# Mutating a minibinder against an HxlR family transcriptional regulator

The target is an HxlR family transcriptional regulator: MENKVINGFQIVQDLIKLRWVPEILKSIQLGNQRYSEILTSIPYISHTELNRKLSILIEKKVIEKRTNGTNTYYSLLNFGKDLVHIFNHLEDIEEKYFQTS

The starting minibinder is: EEELERAYEEAIEEAERRAEEYAERVRRSGGEDDEEEFQSALRSAYESVVSALPRAGEPSREMRWTAILVVTLLFESARRRAAQ

Computed backbone of the complex, before any changes:
Amino acid sequence: MENKVINGFQIVQDLIKLRWVPEILKSIQLGNQRYSEILTSIPYISHTELNRKLSILIEKKVIEKRTNGTNTYYSLLNFGKDLVHIFNHLEDIEEKYFQTS
Amino acid sequence: EEELERAYEEAIEEAERRAEEYAERVRRSGGEDDEEEFQSALRSAYESVVSALPRAGEPSREMRWTAILVVTLLFESARRRAAQ
């Protein structure tokens, strides 16, 4: 039972360590569901990095990849929606406490 | 960077002490805690971390977010253990 709680927090910690993950999830939340839209929305991210991070996020069941005919798009799963909420809260706390002069 | 990492470790240790102090107060109250008191103690721990890291260097977003997350976890765990 305690392993379940620890695993959830460890997954969030692991995702915070991965470059681009908060930006990718926020981009999808904002409506950028296609690969090219996500890529364009994040300055300086490479195809290699985006592909790698999308694969990780699918494996951890944060996002899903859906296909409609030849169109591929990504959407947040419930865990992904929760993660975006957590990251927004962390950003708010960060702004409140770390960026005040 | 080594000074920053040490400051991070010390800040987390302080947050652990604060979380345990909070847990002791809840236990003395028979296991019932007050949401406002919890949020106040948690806020104070965030402020403690904020004071420590910038004096030692420039913490990355990863470090700042990790610290906030760990502090939150410490307090949520402490309140659960103390309440039941």

All structures and binding effects described here are computed, and none has been measured.

## Binder helix 3 and the surface around target Glu94

The first variant combines Y46F, R64P and L69I, and the result is a predicted loss of binding. In the starting binder, Tyr46 on helix 2 rests against target Ile93 and Tyr97. On helix 3, Arg64 lies along target Glu94 and Phe98 and forms a salt bridge with Glu94, while Leu69 meets target Phe9, Val12 and Gln13. The variant cannot be placed reliably on the target, and the loss cannot be assigned to any one mutation.

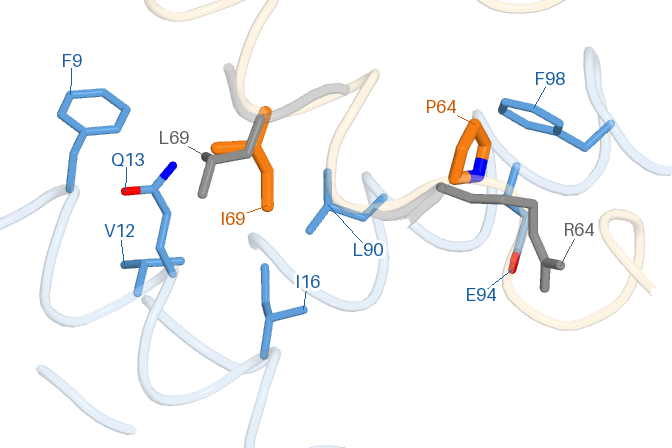
L69I and R64P laid onto the parent's pose near target Phe9, Val12, Glu94 and Phe98, with old side chains gray, new ones orange and target residues blue. Each close-up shows one of several predicted models, with close polar atoms joined by dashes; the discussion ignores those that don't recur across predictions.

R64K, again made in the starting sequence, leaves predicted binding about the same. Lysine keeps the contacts with target Glu94 and Phe98 as well as the salt bridge, so either long, positively charged side chain seems to serve. Only gains are carried forward, and the parent sequence keeps Arg64.

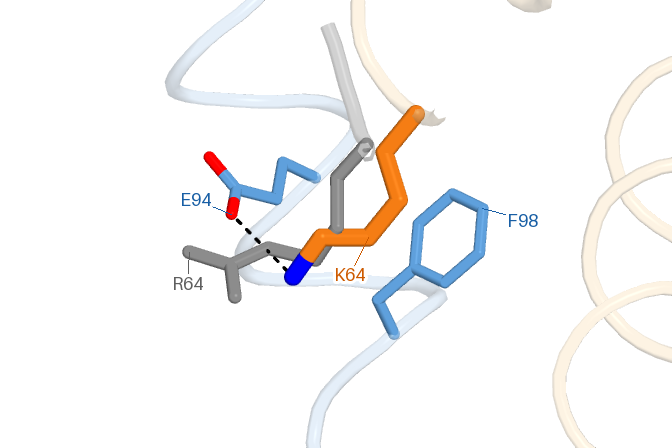
R64K beside target Glu94 and Phe98.

At the same position, R64F is predicted to diminish binding. An aromatic ring might look like a good partner for target Phe98, but it cannot replace the salt bridge to Glu94. The missing charge is a plausible cause, though the variant has no dependable pose to inspect.

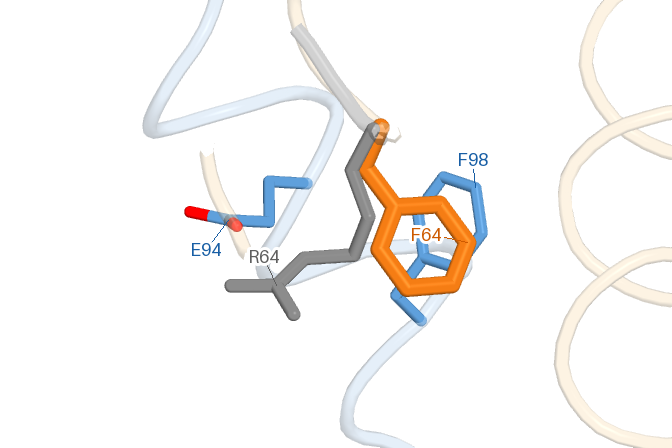
R64F overlaid on the parent's pose, with target Glu94 and Phe98.

One residue along, W65R gives a predicted loss. Binder Trp65 touches target Ile16, Pro22, Phe87, Leu90, Glu91 and Glu94, and hydrogen-bonds to Glu94. Where the arginine would sit is uncertain. It can also donate hydrogen bonds, but a flexible, charged chain is probably a poor substitute for a broad ring among so many nonpolar neighbors.

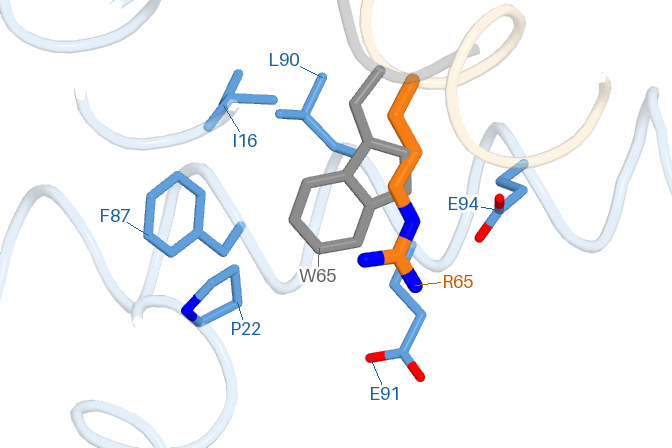
W65R on the parent's pose, among target Ile16, Pro22, Phe87, Leu90, Glu91 and Glu94.

R64P by itself is predicted to diminish binding, and no clear binding mode emerges. Proline has neither the reach nor the charge to pair with target Glu94, and it lacks the backbone NH that a helix uses for hydrogen bonding. This mutation could account for the first variant's loss, although that does not show Y46F and L69I to be harmless.

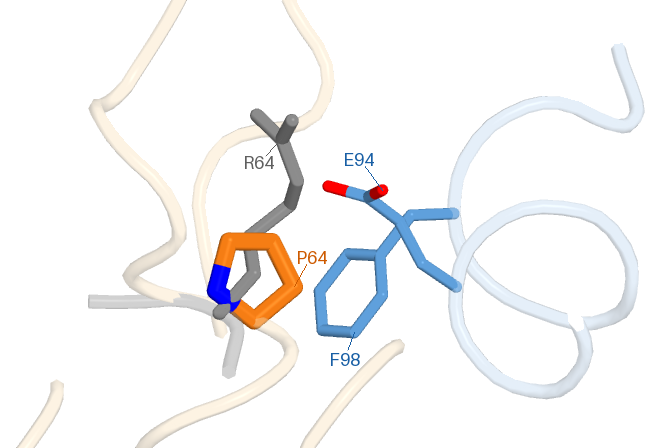
R64P superimposed on the parent's pose next to target Glu94 and Phe98.

## Along helix 3 toward target Phe9 and His89

With L73K, predicted binding is essentially unchanged. Lysine touches target Phe9 as leucine does, presumably through its hydrocarbon stem, so this position tolerates a charged tip. Elsewhere, binder Leu69 picks up target Leu90, and binder Trp65 stops packing against target Glu94. The parent sequence keeps Leu73.

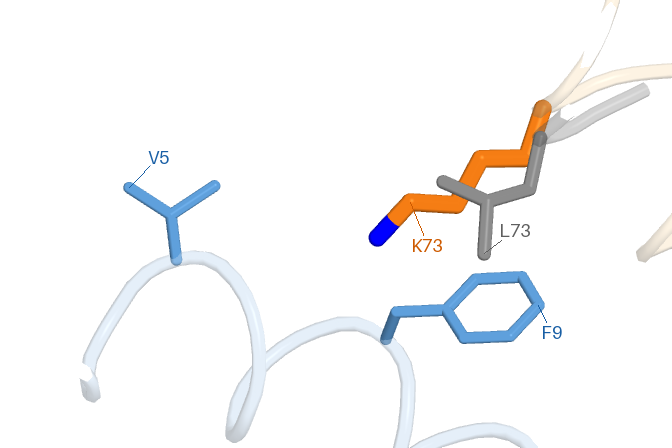
L73K near target Val5 and Phe9.

Combining R61H, R64I and I68M produces a predicted loss. In the parent sequence, Arg61 forms a salt bridge with target Glu23, Arg64 pairs with target Glu94, and Ile68 nestles among target Leu90, Ile93, Glu94 and Phe98. Removing both arginines may be costly against this acidic surface, but the variant's placement is unreliable and the methionine's effect cannot be separated out.

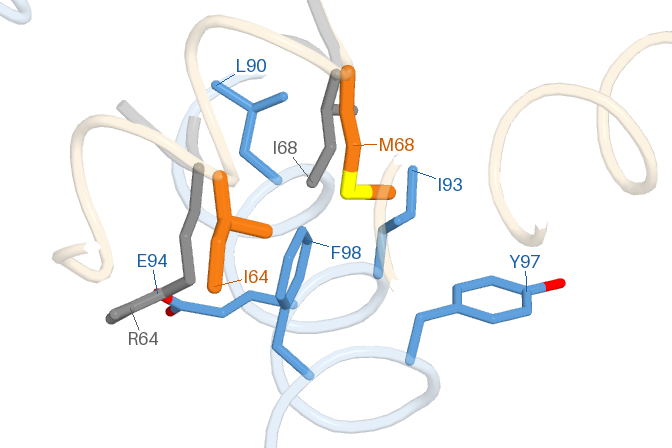
I68M and R64I laid onto the parent's pose, facing target Leu90, Ile93, Glu94, Tyr97 and Phe98.

T72D is predicted to boost binding. Thr72 on binder helix 3 has no consistent partner on the target, whereas aspartate forms a hydrogen bond with target His89. A carboxylate is a good acceptor for a histidine NH, and this added polar contact likely explains the gain. Asp72 becomes part of the parent sequence.

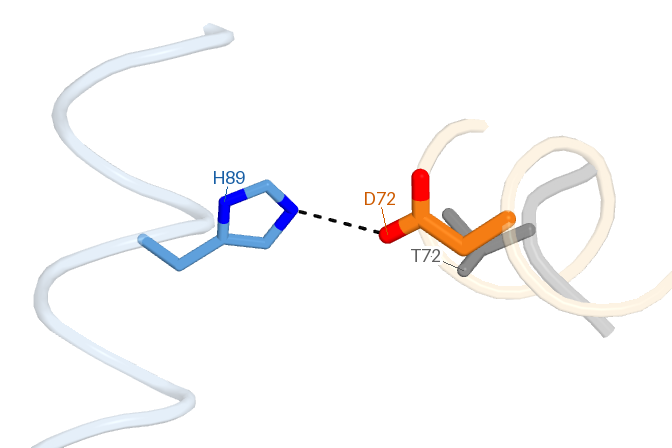
T72D next to target His89.

## Binder helix 2 and target Tyr97 and Phe98

Y46L, V50I and I68V together bring a large predicted loss. The original residues cover a shared hydrophobic patch: Tyr46 contacts target Ile93 and Tyr97, Val50 contacts Tyr97 and Phe98, and Ile68 reaches from Leu90 to Phe98. The replacements are all nonpolar, but two shrink and one grows, which suggests that shape matters as well as hydrophobicity. Without a trustworthy model of the complex, the source of the loss stays open.

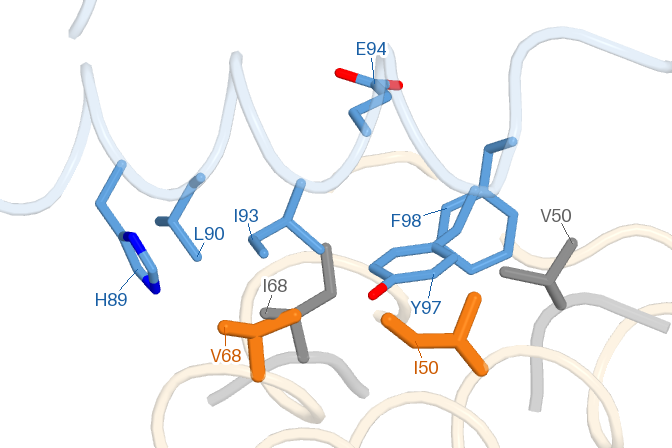
I68V and V50I with target Leu90, Ile93, Tyr97 and Phe98.

E47S makes no appreciable difference to predicted binding. Binder Glu47 leans on target Tyr97, while the shorter serine only grazes it, so that contact appears to contribute little. Glu47 stays.

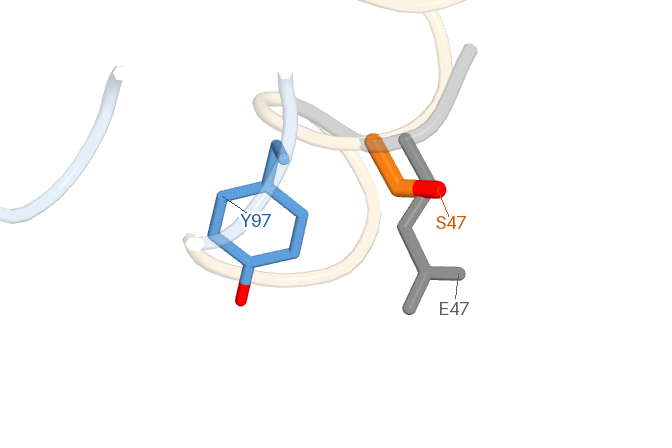
E47S beside target Tyr97.

For V50A, the outcome is a predicted gain. Alanine still touches target Tyr97 and Phe98, and binder Leu53 loses its contact with Phe98, so the contacts do not explain the improvement. A smaller side chain might sit more comfortably against the rings, and alanine favors helices more than the beta-branched valine does. The parent sequence now carries Ala50 and Asp72.

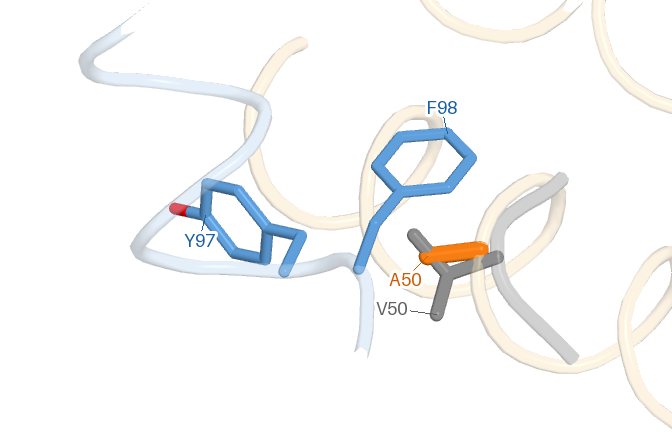
V50A against target Tyr97 and Phe98.

## The interface rim and outlying binder positions

The combination of E62Q, S77L and A83R, all on helix 3, leaves predicted binding about level and is not kept. Binder Glu62 touches target Ile16 and Lys17, while glutamine retains only Lys17. Leu77 reaches target Glu2, where serine had no steady contact, and binder Arg81 gains a salt bridge to Glu2. Position 83 has no lasting contact either way. New contacts in a model do not necessarily add up to a gain.

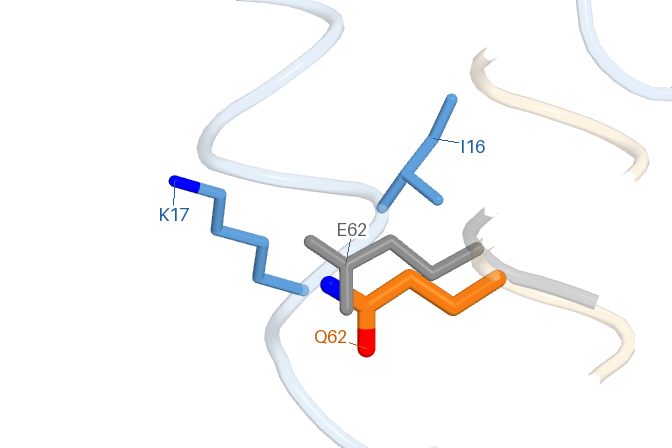
E62Q, from the triple mutation, near target Ile16 and Lys17.

R61A is predicted to diminish binding. The salt bridge to target Glu23 disappears, alanine merely brushes target Glu94, and binder Glu62 loses contact with target Ile16. Because this is a single mutation, it shows that Arg61 matters in the model, most likely through its charge pairing.

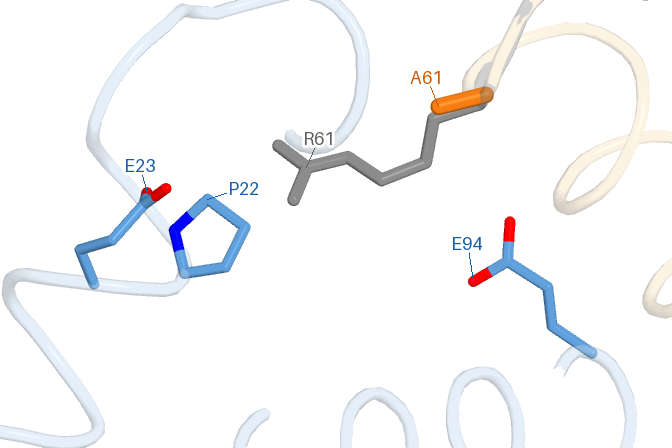
R61A with target Pro22, Glu23 and Glu94.

A variant with Q39Y, Y46A and D72Y shows a large predicted loss. Gln39 on binder helix 2 has no regular target contact. Y46A, however, removes the ring that covers target Ile93 and Tyr97, and D72Y puts a bulky aromatic in place of the hydrogen-bond partner of target His89. Either could hurt, but the variant's position on the target is too uncertain to tell.

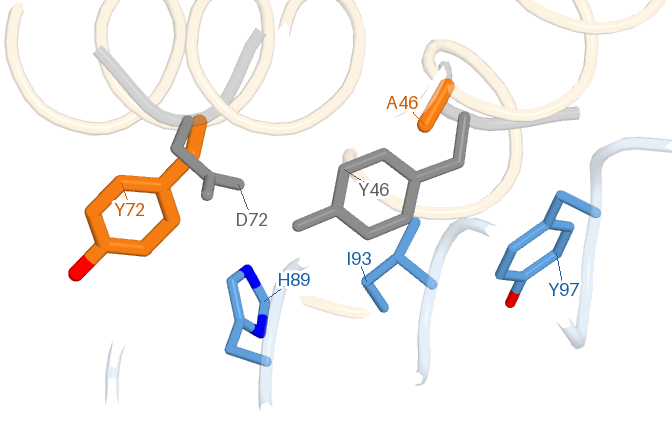
Y46A and D72Y overlaid on the parent's pose by target His89, Ile93 and Tyr97.

Taken alone, E62Q is predicted to be neutral. This time glutamine keeps the contacts with both target Ile16 and Lys17. The negative charge at binder position 62 therefore seems dispensable despite the nearby lysine.

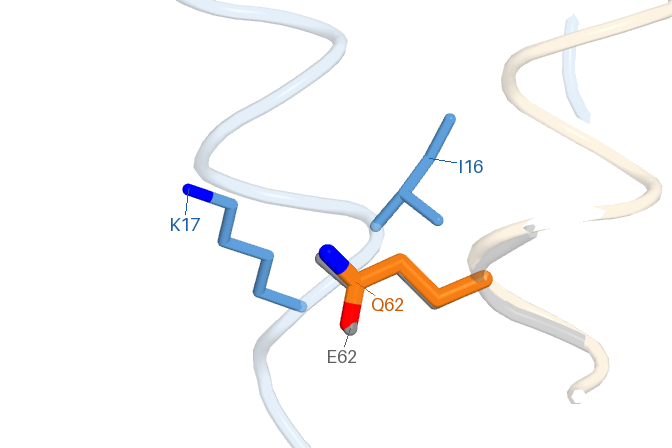
E62Q alone, beside target Ile16 and Lys17.

Q39E has no clear effect on predicted binding. Neither glutamine nor glutamate engages the target consistently from this part of helix 2, so the added charge has no obvious partner.

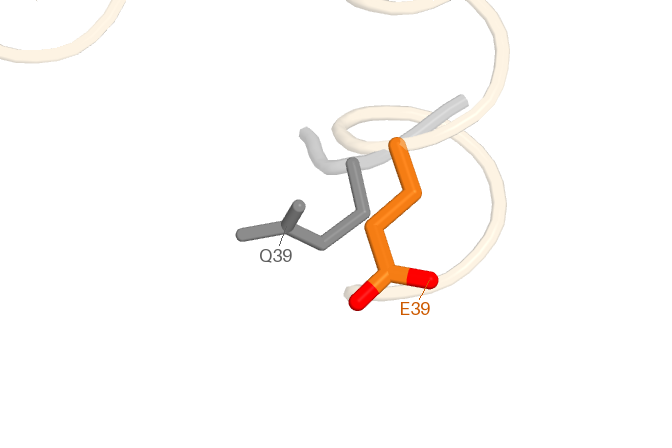
Q39E, with no target residue close enough to draw.

With A83R on its own, predicted binding holds steady. Even the long arginine finds no stable target contact from the far end of helix 3. Like E62Q and Q39E, it is left out of the parent sequence.

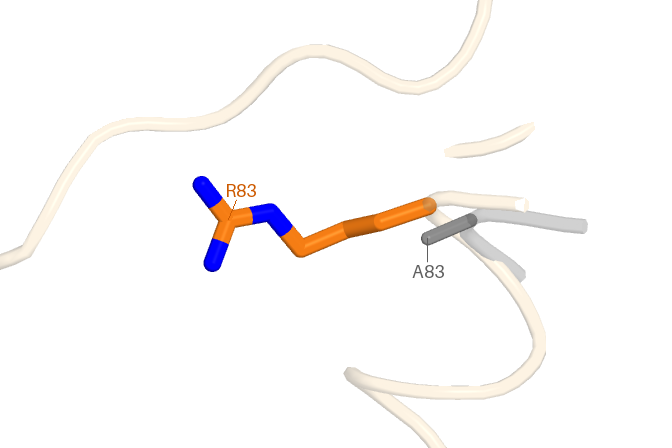
A83R, with no target residue within drawing range.

## The surfaces around target Phe98, Ile6 and Phe9

E1S, P54L and S77L jointly yield a predicted gain, and all three enter the parent sequence. None of the original residues makes a steady target contact, and neither does the new Ser1. Leu54 on helix 2 now meets target Phe98, and Leu77 meets target Ile6. Binder Leu53 also regains Phe98, while binder Glu62 and Trp65 lose their packing against target Ile16 and Glu94, respectively.

Wider hydrophobic coverage is a reasonable explanation, and replacing proline may also steady helix 2. No mutation can take the credit alone, though, and S77L also appears in an earlier neutral variant, where it touches target Glu2 instead.

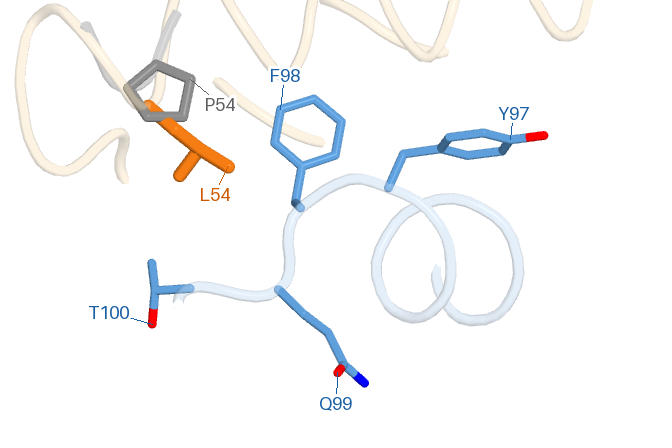
P54L near target Tyr97, Phe98, Gln99 and Thr100.

Adding Y46V, L69D and E76A is predicted to diminish binding. Binder Val46 keeps target Tyr97 but gives up Ile93. Leu69 in the parent sequence contacts target Phe9, Val12, Ile16 and Leu90, whereas aspartate keeps only Phe9 and hydrogen-bonds to Gln13. Ala76 drops glutamate's faint contact with target Val5.

Elsewhere, binder Pro59 meets target Phe98, binder Trp65 again packs against target Glu94, and binder Thr66 hydrogen-bonds to target Gln13. These additions apparently do not offset the lost nonpolar packing and a charge placed in a hydrophobic patch, although the mutations are not tested separately. The variant is dropped.

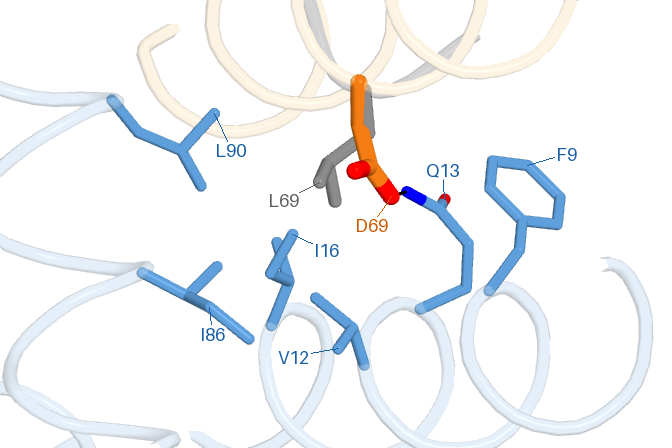
L69D among target Phe9, Val12, Gln13, Ile16, Ile86 and Leu90.

## The whole interface

The best design carries E1S, V50A, P54L, T72D and S77L. It shows a large predicted gain over the starting binder, and its interface is modelled with confidence.

Its sequence is: SEELERAYEEAIEEAERRAEEYAERVRRSGGEDDEEEFQSALRSAYESVASALLRAGEPSREMRWTAILVVDLLFELARRRAAQ

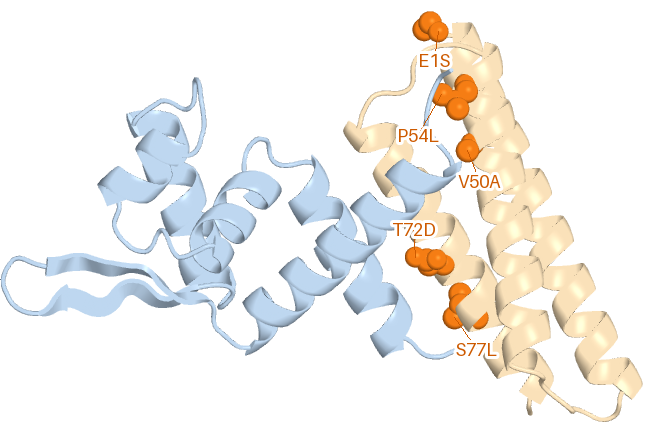
The final complex, with the target pale blue, the binder pale orange and the side chains that differ from the start as orange spheres.

The predictions favor a hydrophobic face on binder helix 3, with Trp65 against target Ile16, Pro22, Phe87 and Leu90, Ile68 against Leu90, Ile93 and Phe98, and Leu69 against Phe9, Val12 and Ile16. On helix 2, they favor a large aromatic at position 46 and a small alanine at 50, facing target Tyr97. Leucines at 54 and 77 extend the coverage to target Phe98 and Ile6, though their support comes only from a combined variant.

Around this core, the preferred polar residues are Arg61 for target Glu23, arginine or lysine at 64 for target Glu94, and Asp72 for target His89. Binder positions 39, 47, 62, 73 and 83 tolerate the substitutions tried. The clearest things to avoid are removing the positive charge at 61 or 64, putting proline at 64, and swapping Trp65 for arginine. The combined variants also argue, less directly, against shrinking Tyr46, reshaping Ile68, placing a charge at 69 or putting a bulky ring at 72.